Biochemist: The target is a DUF4864 domain-containing protein from Rhodobacterales.

Target sequence: MKQILLVLAMTLATILPHATTAEETDEGAIQGVIASQLDAFRAEDVDTAWSYASPMIQRMFRTPKLFGHMVETGYPMVWKQTSTEFLELRDINGSMWQKVLVRDGSGTYHVLDYKMFATDKGWLIDGVQLIREAGVGV

Starting binder: DLKELLALLKKLQKKMIKNFFEYFKQFQQFYQQFKRNIRRKDDDDDDDDHEEIEREMKDAMEENFQEGIEELLKLEKLIKKVKKKLKQ

Predicted complex (target, then binder):
Amino acid sequence: MKQILLVLAMTLATILPHATTAEETDEGAIQGVIASQLDAFRAEDVDTAWSYASPMIQRMFRTPKLFGHMVETGYPMVWKQTSTEFLELRDINGSMWQKVLVRDGSGTYHVLDYKMFATDKGWLIDGVQLIREAGVGV
Amino acid sequence: DLKELLALLKKLQKKMIKNFFEYFKQFQQFYQQFKRNIRRKDDDDDDDDHEEIEREMKDAMEENFQEGIEELLKLEKLIKKVKKKLKQ
Repeated sequence: MKQILLVLAMTLATILPHATTAEETDEGAIQGVIASQLDAFRAEDVDTAWSYASPMIQRMFRTPKLFGHMVETGYPMVWKQTSTEFLELRDINGSMWQKVLVRDGSGTYHVLDYKMFATDKGWLIDGVQLIREAGVGV
Repeated sequence: DLKELLALLKKLQKKMIKNFFEYFKQFQQFYQQFKRNIRRKDDDDDDDDHEEIEREMKDAMEENFQEGIEELLKLEKLIKKVKKKLKQ
């Protein structure tokens, strides 16, 4: 009985966010985390980039190696970005989302929407959504 | 007391099911973006590497799915045991 409860509690603890107030998790802290992960990707420092991923993302890919390969293939614009610009930050249903404008190595602009995960020690990245060229599909 | 334990276990079960589905929703978004970019790059010099990465992503997803199902089944069994003791 207690072994199942302990396993479930450990699993839940790794995926449950700690509630923090919005005034303690301001724009600068969120943008600093995203910038640090982007800098790590530019340096091909996958272990550091992995350290900014939330527990859910880390469980999903299990290793920094697989995480890095997924990002390099699926999101090449963050791997070798030439510029970044932080756009709007929004609270959507209790989750903070930061839009980021990224210019890739070919000069193409992409908009990424970062879902942020609050902890008592700061912010982690819980998801990234690539905004397709919405001018056609909006 | 067993009534409090049962209520806690049921609350935990609901949260685990929700997190289980949120996990696979997010995985599907990453997987589809990965697949879209392979399809866009019609250069086949990386096909073997992409196939291996795709296989690793699928293996990780399958392992996480099986572990999650096992955890949910163990919790359901525990809930049934507590319910049975409450009826005694």

Structural biologist: All structures and outcomes here come from computational predictions of the interface, not from measurements.

Biochemist: What does F30Y+D49R do to the binder?

Structural biologist: Phe30, in helix 1, lies against the target's Ile57, Met60, Phe61, Met70 and Tyr75; Asp49, in helix 2, has no steady partner. Predicted affinity rises, making this the template. Tyr30 keeps that patch except Ile57 and hydrogen-bonds to the target's Val128 backbone. Arg49 makes no lasting contact here, so the gain probably comes from adding a polar anchor to a well-seated ring.

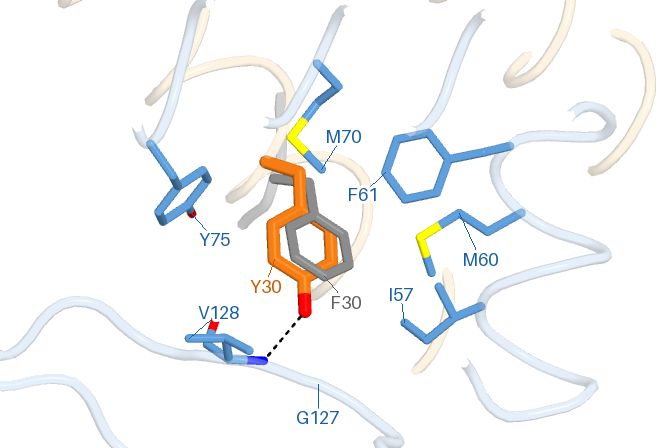
F30Y beside target Met60, Phe61, Met70, Tyr75 and Val128, with the old side chain gray, the new orange and the target's residues blue. Each close-up shows one of several predicted models, with close polar atoms joined by dashes; the text counts only contacts that most of the models share.

Biochemist: And Y23M+I38A?

Structural biologist: In helix 1, Tyr23 touches target Met56 and Met60, hydrogen-bonding to the latter's backbone, while Ile38 grazes target Thr73. The candidate outperforms the template in silico and replaces it. Met23 rests on target Met56 and Arg59, Ala38 still grazes Thr73, and binder Asn37 and His50 settle against that threonine. A flexible methionine may fit better, or alanine may make room; the pair leaves this open.

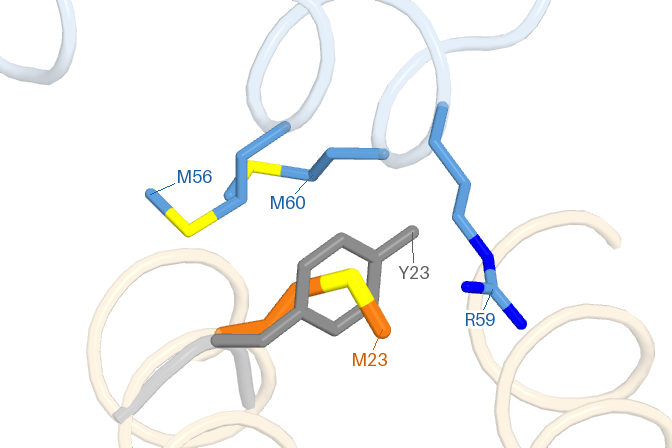
Y23M, overlaid, with target Met56, Arg59 and Met60.

Biochemist: What about E76K+K77E?

Structural biologist: Neither helix 2 residue engages the target, and predicted affinity holds level. The swapped charges find no partners either, which likely explains it.

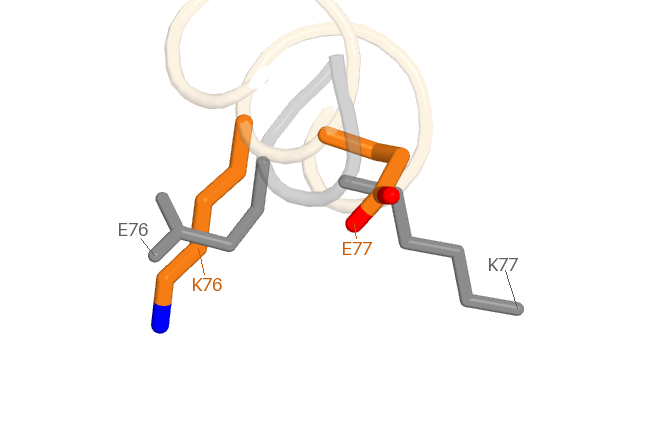
E76K+K77E, with no target residue close enough to draw.

Biochemist: How does N19Y+F21K fare?

Structural biologist: In helix 1, Asn19 touches target Ile15 and Phe21 has no stable contact. Predicted affinity rises, and both mutations enter the template. Tyr19 lies on target Met56, as does binder Glu22, while binder Phe20 and Glu67 engage target Arg59. The ring plausibly extends the hydrophobic interface, though Lys21, itself without contacts, could help by replacing an unused greasy side chain.

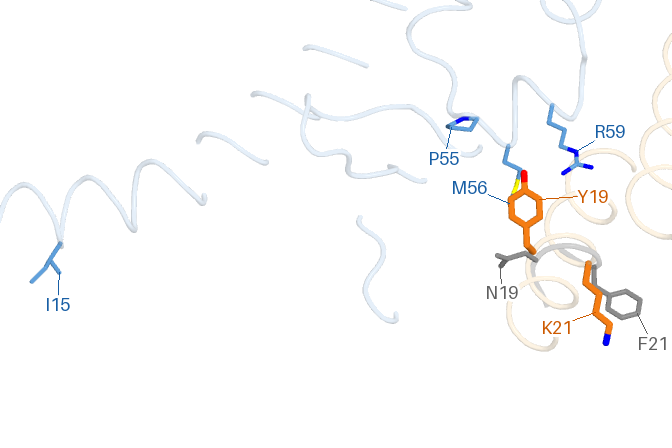
N19Y+F21K with target Ile15, Pro55, Met56 and Arg59.

Biochemist: What happens with K41R+K74E?

Structural biologist: Lys41, in the loop, and Lys74, in helix 2, lack steady partners. Predicted affinity is essentially unchanged. Their replacements stay unengaged, so charge seems to matter little there.

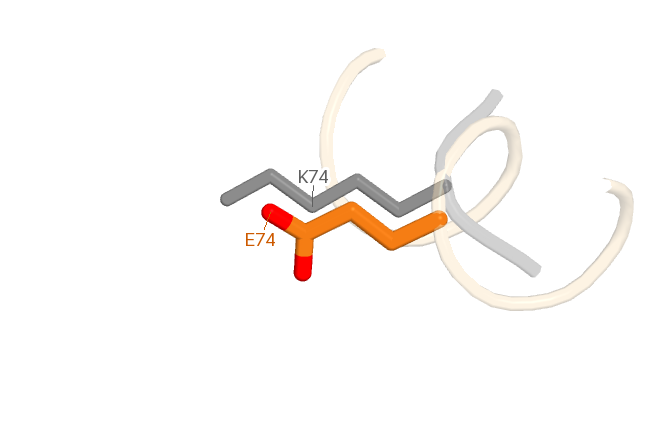
K74E, with no target residue within drawing range.

Biochemist: And D48G+E63I?

Structural biologist: In helix 2, Asp48 is free and Glu63 forms a salt bridge with target Arg62. The candidate matches the template in silico. Gly48 touches nothing, and Ile63 leans on the arginine without pairing charges, suggesting that bridge is dispensable.

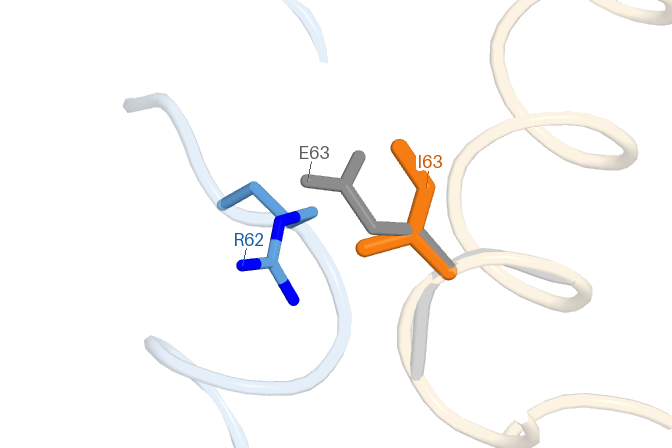
E63I, overlaid, beside target Arg62.

Biochemist: What does I53Y+A60W give?

Structural biologist: In helix 2, Ile53 rests on target His69, and Ala60 only brushes target Met60, Arg62 and Leu66. This candidate underperforms in silico and is dropped. Tyr53 reaches target Lys65 and hydrogen-bonds to His69; Trp60 touches Arg62 and bonds to the target backbone at Arg59 and Met60. However, binder Arg49 loses a salt bridge it makes to target Glu72 in the template, and binder Asn64 loses its bond to Met60. The bulky rings may displace helix 2, though neither can be blamed individually.

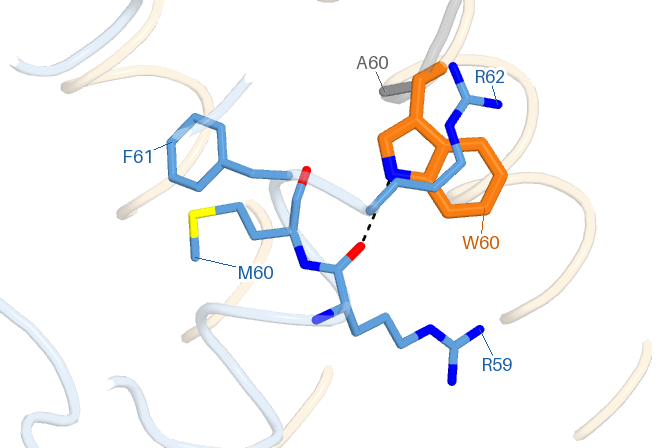
A60W, overlaid, with target Arg59, Met60, Phe61 and Arg62.

Biochemist: How about D44S+A60Q?

Structural biologist: Asp44, in helix 2, has no partner, and Ala60 has only those faint contacts. Predicted affinity stays put. Ser44 remains free and Gln60 meets target Arg62 and Leu66, but binder Glu63 and Glu56 lose those same partners, apparently an even trade.

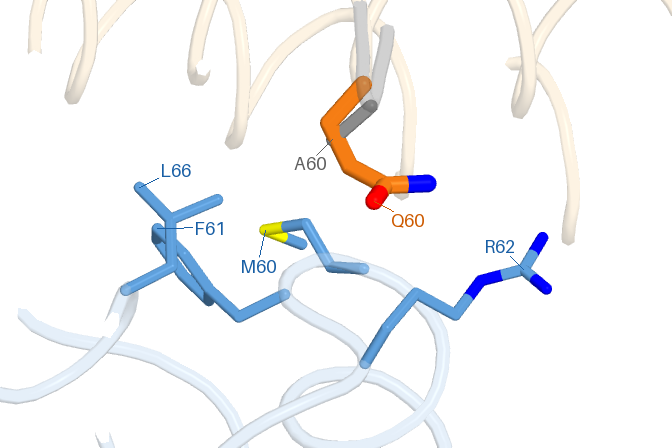
A60Q with target Met60, Phe61, Arg62 and Leu66.

Biochemist: And K25R+A60Q?

Structural biologist: Lys25, in helix 1, is unengaged, and Ala60 skims the target. The candidate ties with the template in silico. Arg25 finds nothing, while Gln60 again reaches target Arg62 and Leu66 as binder Glu63 loses its bridge.

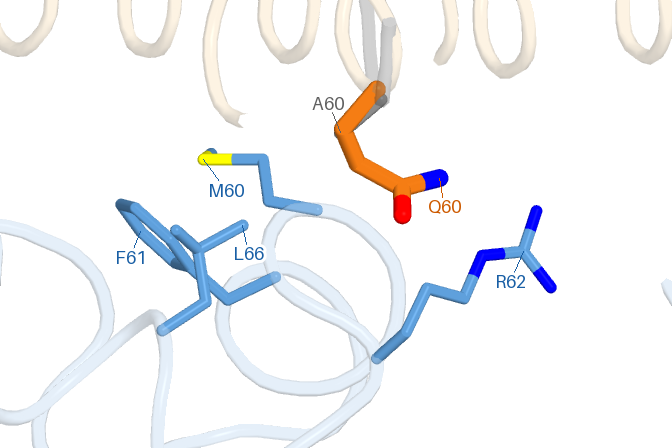
A60Q, overlaid, near target Met60, Phe61, Arg62 and Leu66.

Biochemist: What of A60Q+K74E?

Structural biologist: Ala60 contributes light contact and Lys74 nothing steady. Predicted affinity shows no real shift. Glu74 touches target Ile4, and Gln60 repeats its exchange with binder Glu63. With different companion mutations, glutamine consistently seems tolerated without helping.

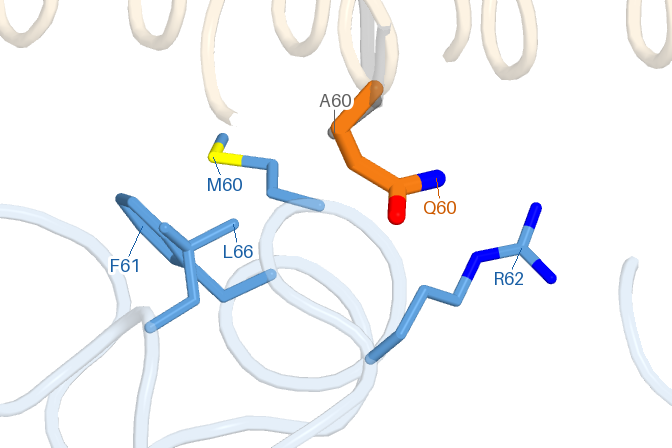
A60Q, overlaid, alongside target Met60, Phe61, Arg62 and Leu66.

Biochemist: What follows from Q33N+R49K?

Structural biologist: Gln33, in helix 1, touches target Gly74 and Tyr75 and hydrogen-bonds to the glycine's backbone. Arg49 bonds to target His69 and pairs with Glu72. Predicted affinity is about the same. The shorter Asn33 bonds to Tyr75 instead, perhaps compensating, while Lys49 merely brushes His69.

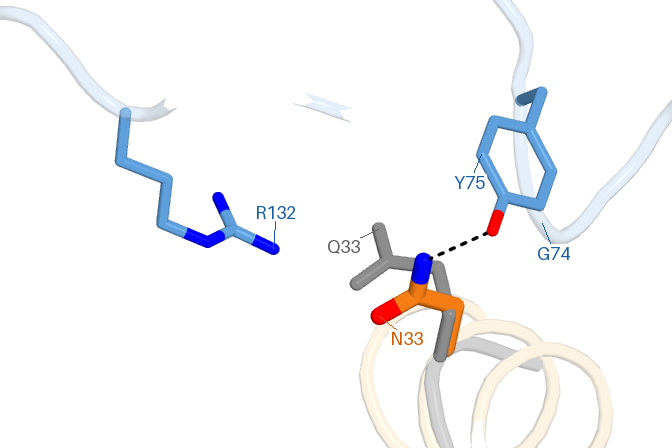
Q33N, overlaid, with target Gly74, Tyr75 and Arg132.

Biochemist: And K11L+L12I?

Structural biologist: Both sit early in helix 1 without persistent target contacts. In silico, the candidate performs like the template. Leu11 and Ile12 gain none, so the added hydrophobicity presumably goes unused.

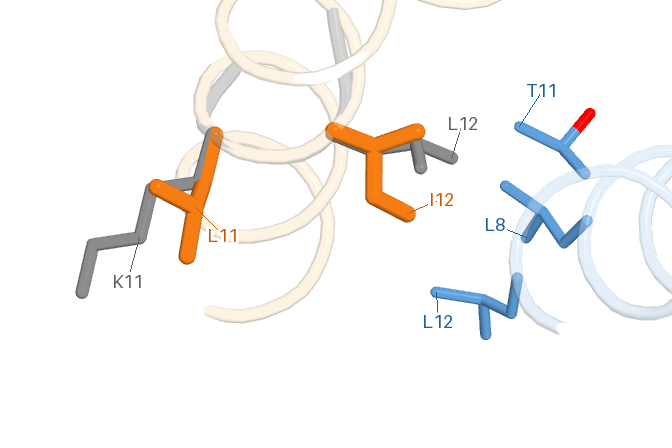
K11L+L12I, overlaid, with target Leu8, Thr11 and Leu12.

Biochemist: What does R36Y+E67K do?

Structural biologist: Arg36, in helix 1, is unpaired, whereas Glu67, in helix 2, bridges target Arg59 and Arg62. Predicted affinity hardly moves. Tyr36 stays free and Lys67 just grazes Arg59. Binder Asn64 shifts onto that arginine, but the contacts don't fully explain why reversing the charge is tolerated.

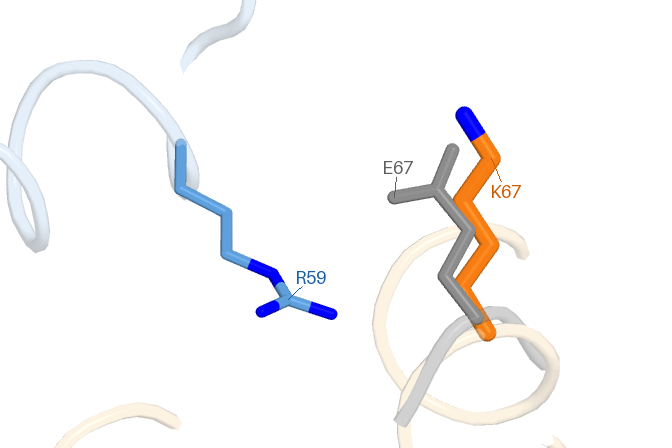
E67K, overlaid, beside target Arg59.

Biochemist: How does F27A+E63N compare?

Structural biologist: Phe27, in helix 1, covers target Met60 and Phe61, and Glu63 pairs with target Arg62. The candidate comes out even in silico. Ala27 retains Met60, and Asn63 scarcely reaches Arg62. Binder Met57 and Phe34 pick up target Phe61 and Met70, respectively, possibly making up for the missing ring.

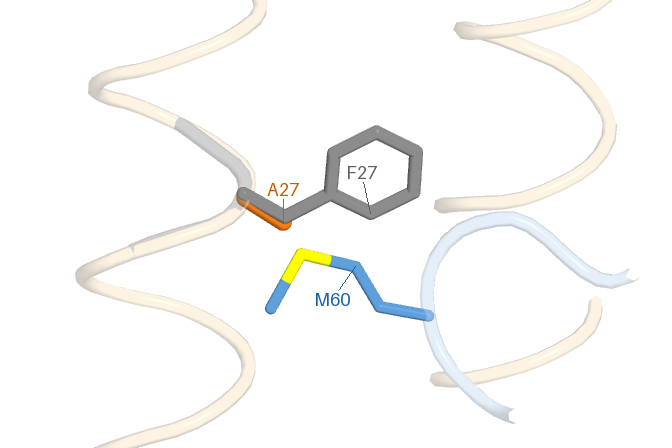
F27A, overlaid, against target Met60.

Biochemist: And Q33Y+K41Q?

Structural biologist: Gln33 holds target Gly74 and Tyr75, while Lys41 is free. Predicted affinity remains level. Tyr33 lies against target Tyr75 and Leu130, and Gln41 skims Thr73. The Gly74 bond from position 33 disappears, as does binder Asn37's bond to target Thr73, so new packing may just offset lost polar contacts.

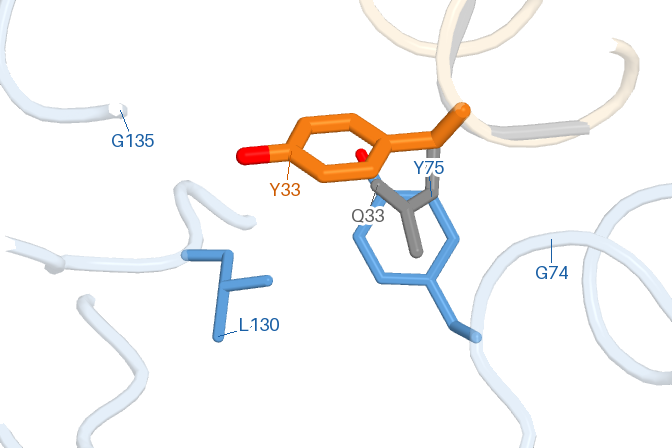
Q33Y, overlaid, with target Gly74, Tyr75, Leu130 and Gly135.

Biochemist: What about K41R+R49S?

Structural biologist: Lys41 has no partner, and Arg49 engages target His69 and Glu72. There is no appreciable change in predicted affinity. Arg41 brushes target Thr73 and Ser49 makes no steady contact. Like the lysine substitution, this suggests Arg49 adds little, pointing to Tyr30 as the likelier source of the first gain.

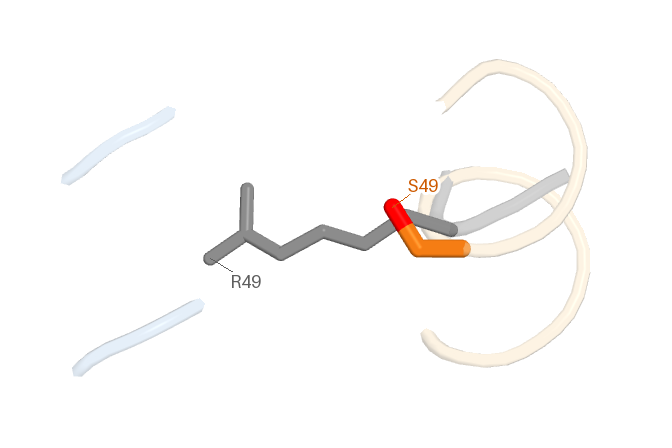
R49S, overlaid, with no target residue near enough to show.

Biochemist: Which design is best overall?

Structural biologist: The template carrying F30Y+D49R, Y23M+I38A and N19Y+F21K. It far outperforms the start in silico, with a confidently predicted interface.

Final binder: DLKELLALLKKLQKKMIKYFKEMFKQFQQYYQQFKRNARRKDDDDDDDRHEEIEREMKDAMEENFQEGIEELLKLEKLIKKVKKKLKQ

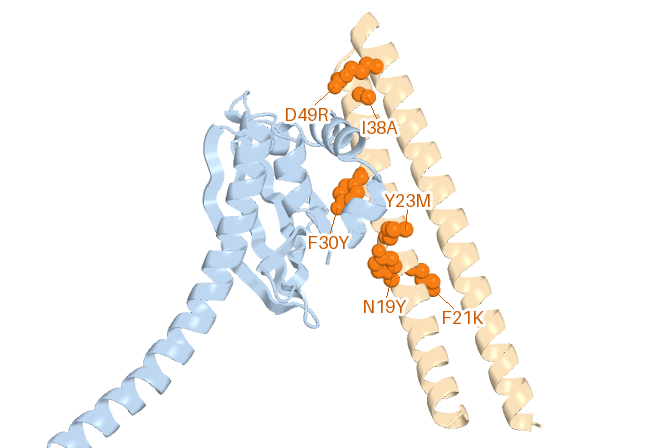
The final complex, with the target pale blue, the binder pale orange and side chains that differ from the start as orange spheres.

Biochemist: So what does this target want from a binder?

Structural biologist: The predictions favor hydrophobic coverage of the target's Met56, Met60, Phe61, Met70 and Tyr75 by helix 1. That means an aromatic ring at binder position 19, a flexible nonpolar chain at 23, and tyrosine at 30 to combine packing with a backbone bond to target Val128. Each arrived with a companion mutation, so individual credit is inferred. Binder Gln26, Gln33 and Asn37 add hydrogen bonds to the target backbone, although positions 27 and 33 tolerate quite different side chains.

On helix 2, binder Ile53 and Met57 cover target His69, Leu66 and Met70. The salt bridges from binder positions 49, 63 and 67 suit the nearby charges, but each appears expendable, and changing charges away from the interface brings no predicted benefit. The predictions favor keeping binder position 60 modest, alanine or glutamine, and avoiding bulky aromatics at 53 and 60 together.